Designing a nanobody against a bacterial nucleotidyltransferase

Target, a bacterial nucleotidyltransferase: MTVSIDKARSFLKQKQQARQEQLSLLHARAVADASAIVRMIVQRYNPIRIYQWGSLLRPELFREYSDIDLAVEGVREPERFFRMFGDAERMTDFPLDLLDIEKIAPEFAEIIKMKSIVVYERENQPAHR

Starting nanobody, numbered sequentially: QVQLQESGGGLVQAGGSLRLSCAASGQTSSIGLMGWFRQAPGKEREFVALILRRSGFTYYADSVQGRFTISRDNAETTVYLQMNSLKPEDTAVYYCAAKAKGGSSEDDEADYWGQGTQVTVSS

Backbone model:
């Protein structure tokens, strides 16, 4: 009886720990993918700024269906944006939400900026460069 | 593994309206964005509009901004292009396009293309 109860309790705890480890590894993979995508965008598209927001910033909320959420400033040509999106999609199996921060409604852009971190910002240039 | 089929093209007078549809089939859950391109005789194919699957945000070419609206029915995996205030310059073959995980990158603009639907705007 007591041994049986202890085994059941241990089994449930082990299952909970395994799930938490799975979610932690999942989040780490998404972080790695997002970093690689940011680096690629910087190298190939020369943006002004990149923002990261959403559940990627909240490890405790990140799940198999969670998005990588990025917003880019300074890649204005629609054809370049379309290409940039495709390049980024090939670098991750996670759902990707890649936005042009300059083309969305200003109210929404302000919300994203308030709830995001800046993961890349182009270096300020001297006034006479 | 994604197939795109356009419909809704035709002949319309200048100032008129037309609605294009693009139905996606196959592994549609892999689609990240869908859009429309067009090609007039003797010209290069040009971007018209796109919609992001997950966020639903839309982007337009300057030449159609304010006249065309792209939308999507998530339940049917269909994308629409509502074209208002049509001009003779809008005459072209309109192609549905998609970017998807596991798609080919041979074409710089899209992984999958429809066969096109003709839109003719008479003056």
């Amino acid at each position: 009886m007591t041994v049986s109860i202890d085994k059941a309790r241990s089994f449930l705890k082990q299952k909970q720990q395994a799930r938490q480890e799975q979610l932690s590894l999942l989040h780490a993979r998404a972080v790695a993918d997002a970093s690689a995508i940011v680096r690629m965008i910087v190298q190939r598209y020369n943006p002004i700024r990149i923002y990261q927001w959403g559940s990627l910033l909240r490890p405790e909320l990140f799940r198999e269906y969670s998005d990588i959420d990025l917003a880019v400033e300074g890649v204005r040509e629609p054809e370049r944006f379309f290409r940039m999106f495709g390049d980024a999609e090939r670098m991750t199996d996670f759902p990707l939400d890649l936005l042009d921060i300059e083309k969305i409604a200003p109210e929404f852009a302000e919300i994203i900026k308030m709830k995001s971190i800046v993961v890349y910002e182009r270096e300020n240039q001297p006034a006479h460069r | 593994q994604v197939q795109l089929q356009e419909s809704g093209g035709g002949l319309v007078q200048a100032g008129g309206s037309l609605r294009l549809s693009c139905a996606a089939s196959g592994q549609t859950s892999s689609i990240g964005l869908m859009g429309w391109f067009r090609q007039a005789p003797g010209k290069e194919r040009e971007f018209v509009a796109l919609i992001l699957r997950r966020s639903g945000f839309t982007y337009y070419a300057d030449s159609v901004q304010g006249r065309f609206t792209i939308s999507r029915d998530n339940a049917e995996t269909t994308v629409y292009l509502q074209m208002n205030s049509l001009k003779p310059e809008d005459t072209a073959v309109y192609y549905c396009a998609a970017k998807a995980k596991g798609g080919s990158s041979e074409d710089d603009e899209a992984d999958y293309w429809g066969q096109g639907t003709q839109v003719t705007v008479s003056s």

All structures and binding effects here are computed predictions, not measurements.

Step 1. Problem: Does Y59M/D108G outperform the starting design? Solution: Yes, it is predicted to bind better and becomes the incumbent. The start has no reliable docking position. Now the flexible Met59 in CDR2 rests against target Phe81, Leu99, Asp100, Lys103 and Ile104, while Gly108 in CDR3 grazes target Glu79 and Arg83. The swaps arrive together, so neither can claim the gain alone.

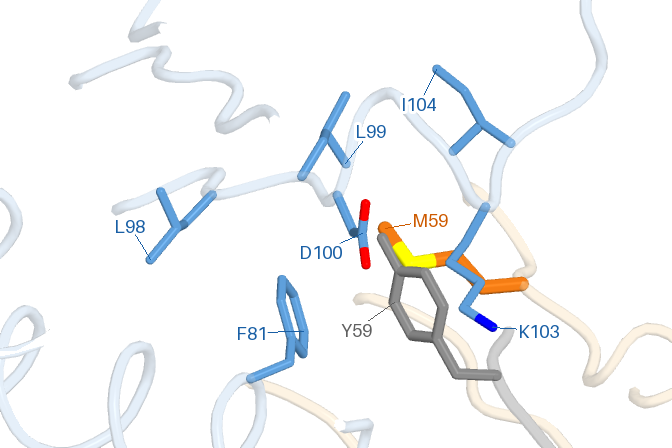
Y59M near target Phe81, Leu99, Asp100, Lys103 and Ile104, with the old side chain gray, the new one orange and target residues blue. These views use one predicted model apiece and draw its polar contacts as dashes; a bond that most other predictions lack is treated as absent in the text.

Step 2. Problem: Does K99T bind more tightly or more loosely than the incumbent? Solution: Far more tightly, by prediction, so it is carried forward. In CDR3, Lys99 lies along target Phe82, Phe85 and Gly86 and hydrogen bonds to the Phe82 backbone, but its positive charge sits near target Arg90. Neutral Thr99 still meets Phe82 and Gly86 and hydrogen bonds to target Glu89. Relief from repulsion probably helps, though the pose also shifts, bringing binder Leu52 onto target Phe81.

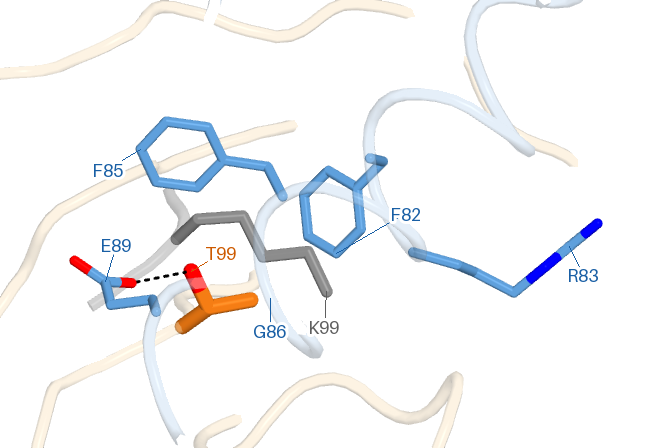
K99T with target Phe82, Arg83, Phe85, Gly86 and Glu89.

Step 3. Problem: Consider S105L. Does it raise, lower or preserve binding? Solution: It sharply lowers predicted binding, and the incumbent stays. Ser105 in CDR3 only brushes target Arg90, and leucine merely skims Arg83, Asp87 and Arg90. A greasy side chain may suit these charged neighbors poorly. Binder Asp107 also loses its packing against target Arg44.

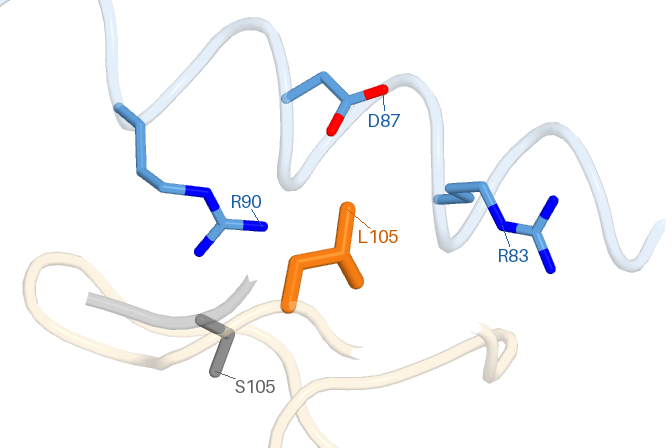
S105L with target Arg83, Asp87 and Arg90.

Step 4. Problem: Would skipping M59Y mean missing a better binder? Solution: No, it is predicted to bind about the same, so Met59 remains. Methionine touches target Pro78, Phe81 and Lys103. The original CDR2 tyrosine gives up Pro78 but packs against target Asp100 and hydrogen bonds to its backbone, apparently an even trade here.

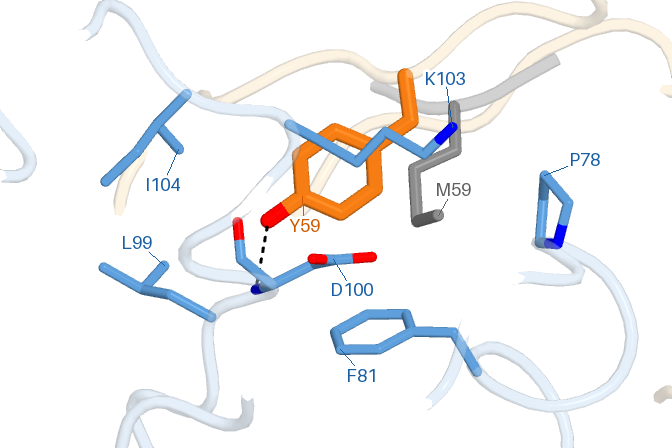
M59Y with target Pro78, Phe81, Asp100 and Lys103.

Step 5. Problem: Is binding increased, decreased or unchanged by G35L? Solution: The model shows a large decrease, and the swap is discarded. Gly35 in CDR1 hardly reaches target Phe82, whereas leucine presses against it. Meanwhile, binder Phe47, Leu52 and Thr99 lose their contacts with target Phe82, Phe81 and Gly86, respectively. The added bulk seems to disturb the surrounding fit.

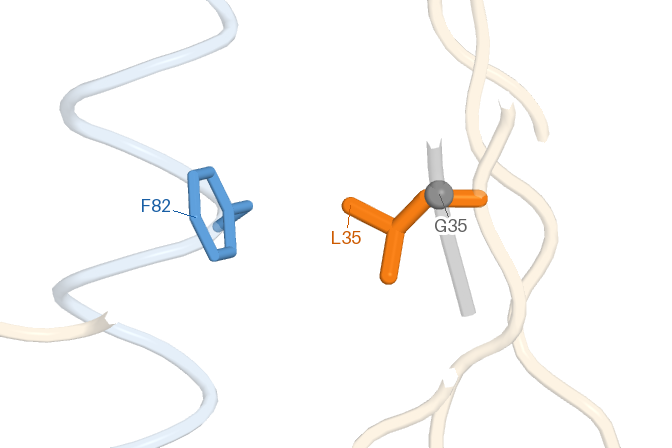
G35L with target Phe82.

Step 6. Problem: What happens to binding with S55Q? Solution: Predicted binding stays put, as does the incumbent. Ser55 in CDR2 lightly touches target Asp97 and Leu99. The longer glutamine hydrogen bonds to Asp97 and the backbone of target Leu96. Lost packing by binder Leu52, Arg54 and Phe57 may cancel that gain.

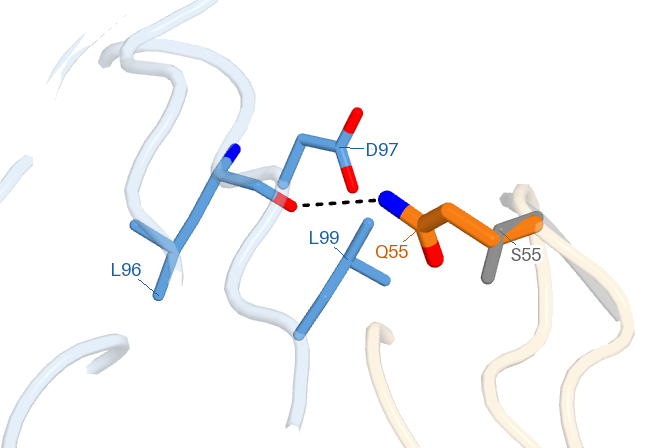
S55Q with target Leu96, Asp97 and Leu99.

Step 7. Problem: Is it fair to say that A100M outperforms the incumbent? Solution: No, it is predicted to underperform and is set aside. Alanine and methionine both just graze target Glu89 and Arg90 from this CDR3 position, so the longer chain finds nothing to grip. Binder Leu52 leaves target Phe81, but it does so in step 6 without a net cost, so the cause is unclear.

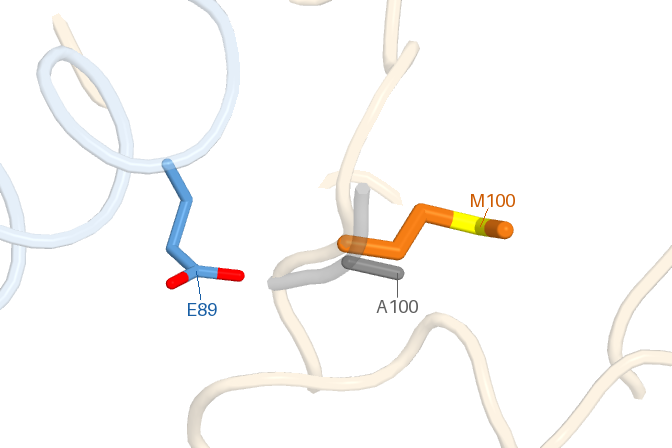
A100M with target Glu89.

Step 8. Problem: Does L33I tighten or loosen binding? Solution: It tightens predicted binding and gives a new incumbent. Both side chains extend from CDR1 onto target Phe82 and Phe85, a natural home for hydrophobic residues. Isoleucine branches closer to the backbone and may fit these rings better, although its partners are unchanged. Binder Thr99 also trades target Phe82 for Arg90.

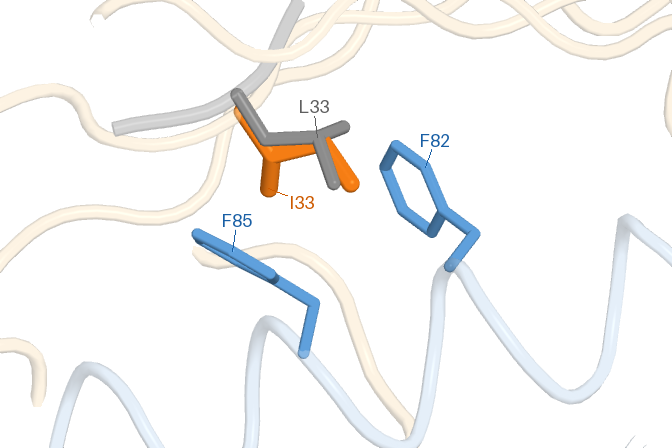
L33I with target Phe82 and Phe85.

Step 9. Problem: Consider M59Y with Ile33 in place. Does it raise, lower or preserve binding? Solution: It lowers predicted binding steeply, so Met59 stays. As before, this CDR2 tyrosine exchanges target Pro78 for packing and a backbone hydrogen bond at Asp100. This time, binder Phe47 and Leu52 also come off target Phe82 and Phe81. The Ile33 design may have less room for a rigid ring, a reminder that a swap's effect can depend on its background.

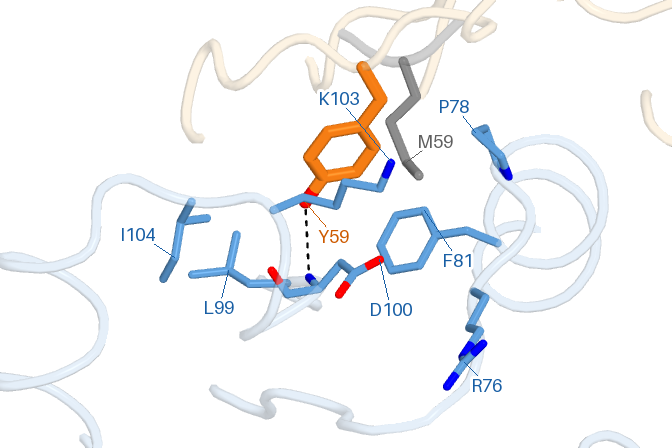
M59Y with target Pro78, Phe81, Asp100, Lys103 and Ile104.

Step 10. Problem: Would leaving out T99H cost us a better binder? Solution: No, the prediction is about level, and Thr99 is retained. Threonine sits against target Gly86 and Arg90. Histidine keeps Gly86, reaches Phe82 and hydrogen bonds to Arg90, but binder Asp107 loses its salt bridge to target Arg44. Histidine is usually uncharged, which fits the idea that lysine's charge is the liability at this CDR3 position.

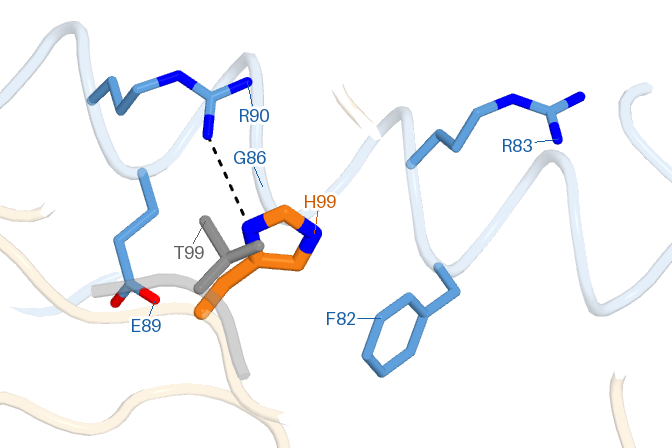
T99H with target Phe82, Gly86, Glu89 and Arg90.

Step 11. Problem: How should we classify the effect of S30Q on binding? Solution: Essentially unchanged in the model, so the incumbent holds. Serine and glutamine alike make only glancing contact with target Glu89. This CDR1 position seems too peripheral for the extra length to matter.

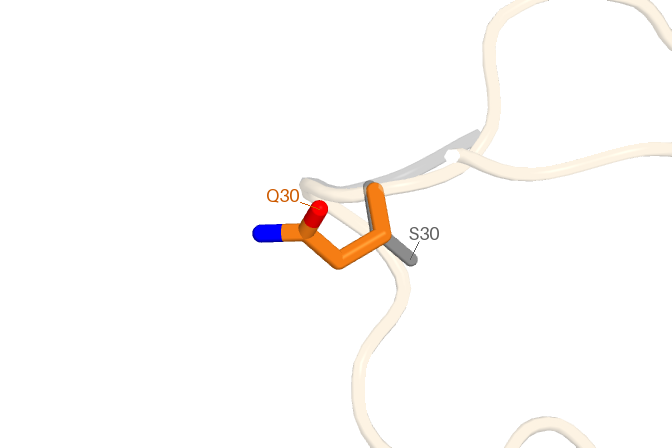
S30Q, with no target residue close enough to draw.

Step 12. Problem: What happens if we introduce I33L/T99N? Solution: Predicted binding falls substantially, and neither swap is kept. Leu33 in CDR1 meets the same target phenylalanines as isoleucine. Asn99 in CDR3 gives up target Arg90 for packing and a backbone hydrogen bond at Phe82. Binder Leu52 loses target Phe81, and the salt bridge from binder Asp107 to target Arg44 breaks. Undoing step 8 probably contributes, but asparagine's share cannot be separated.

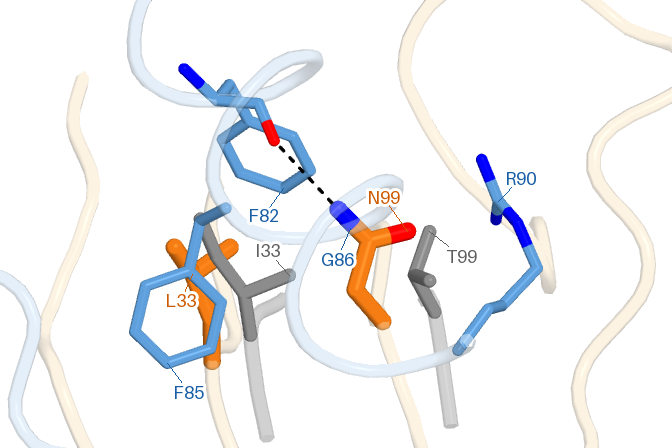
I33L/T99N with target Phe82, Phe85, Gly86 and Arg90.

Step 13. Problem: Does F57N outperform the incumbent? Solution: No, its predicted binding is weaker, so Phe57 remains. The CDR2 ring leans on target Lys103 and Ile104, while the small, polar asparagine scarcely reaches target Leu99 and Ile104. Losing that nonpolar contact likely hurts, and binder Gly32 also loses its backbone hydrogen bond to target Glu89.

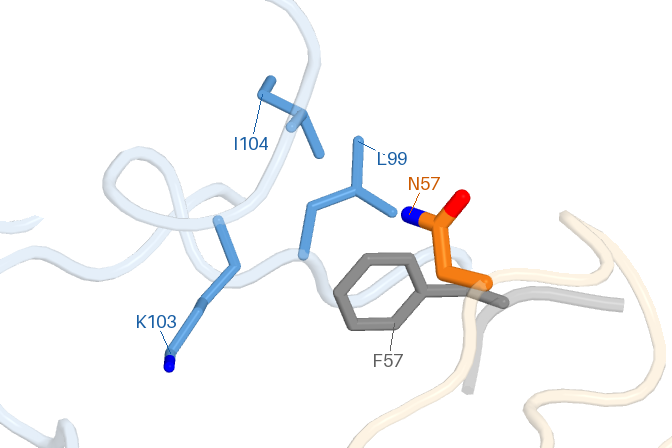
F57N with target Leu99, Lys103 and Ile104.

Step 14. Problem: Does G108F bind more tightly or more loosely? Solution: Much more loosely, by prediction, and it is dropped. Gly108 in CDR3 hydrogen bonds through its backbone to target Asp87. With phenylalanine, the nanobody can no longer be placed reliably, so new contacts are unknown. The starting design, with Asp108, has the same trouble, suggesting that this spot needs glycine's small size or flexibility.

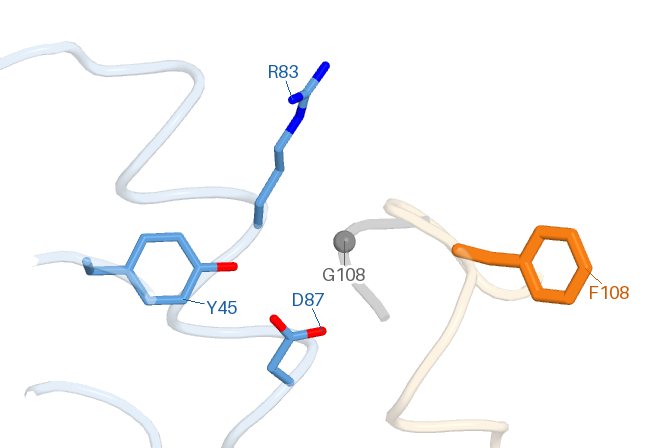
G108F laid onto the incumbent's pose, with target Tyr45, Arg83 and Asp87.

Step 15. Problem: Consider S104Q. Does it raise, lower or preserve binding? Solution: It roughly preserves predicted binding, leaving the incumbent in place. Both polar side chains only brush target Arg90, so this CDR3 position appears to contribute little directly.

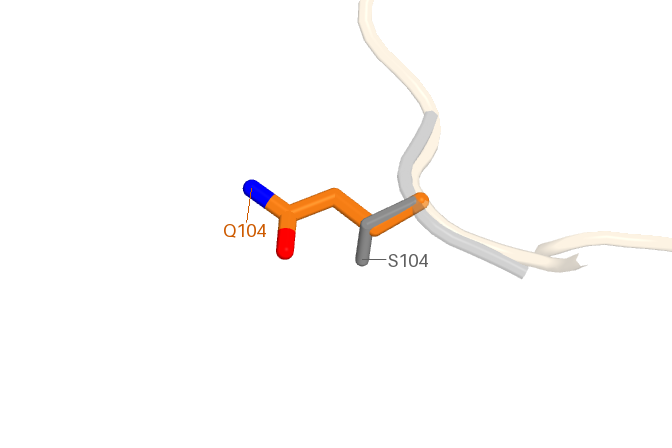
S104Q, with no target residue near enough to show.

The best design overall comes from step 8 and carries L33I/Y59M/K99T/D108G. It has a confidently modelled interface and is predicted to bind far better than the start.

Final sequence: QVQLQESGGGLVQAGGSLRLSCAASGQTSSIGIMGWFRQAPGKEREFVALILRRSGFTMYADSVQGRFTISRDNAETTVYLQMNSLKPEDTAVYYCAATAKGGSSEDGEADYWGQGTQVTVSS

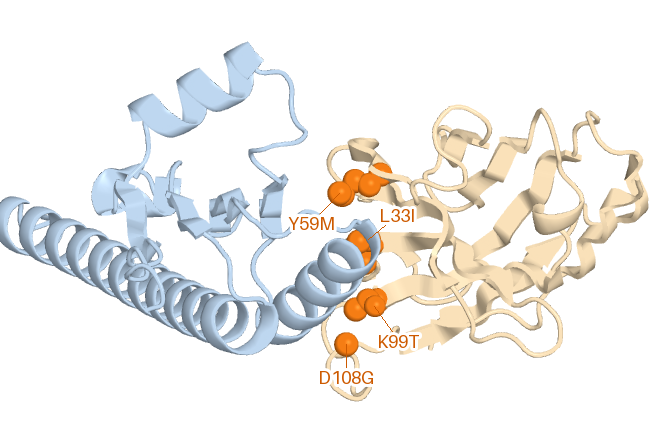
The final complex, with the target pale blue, the binder pale orange and side chains that differ from the start as orange spheres.

What does this target want? The predictions favor hydrophobic cover for its helical Phe81, Phe82 and Phe85, supplied by binder Ile33, Leu50, Leu52, Met59 and Ala110, with framework Phe37 and Phe47. They prefer isoleucine to leucine at binder position 33 and, with that in place, methionine to tyrosine at 59. Binder Phe57 extends the nonpolar contact to target Lys103 and Ile104.

Around this core, the modelled charges pair up: binder Arg54, Lys101, Asp107 and Asp111 form salt bridges with target Asp67, Glu89, Arg44 and Arg90, respectively. Binder position 99 does best with a neutral residue, threonine or histidine, and glutamine at 30, 55 or 104 brings no net gain.

On the binder, the predictions favor keeping glycine at 35 and 108, and avoiding lysine at 99, a small polar residue at 57, and larger greasy side chains at 100 and 105, which face charged target surface.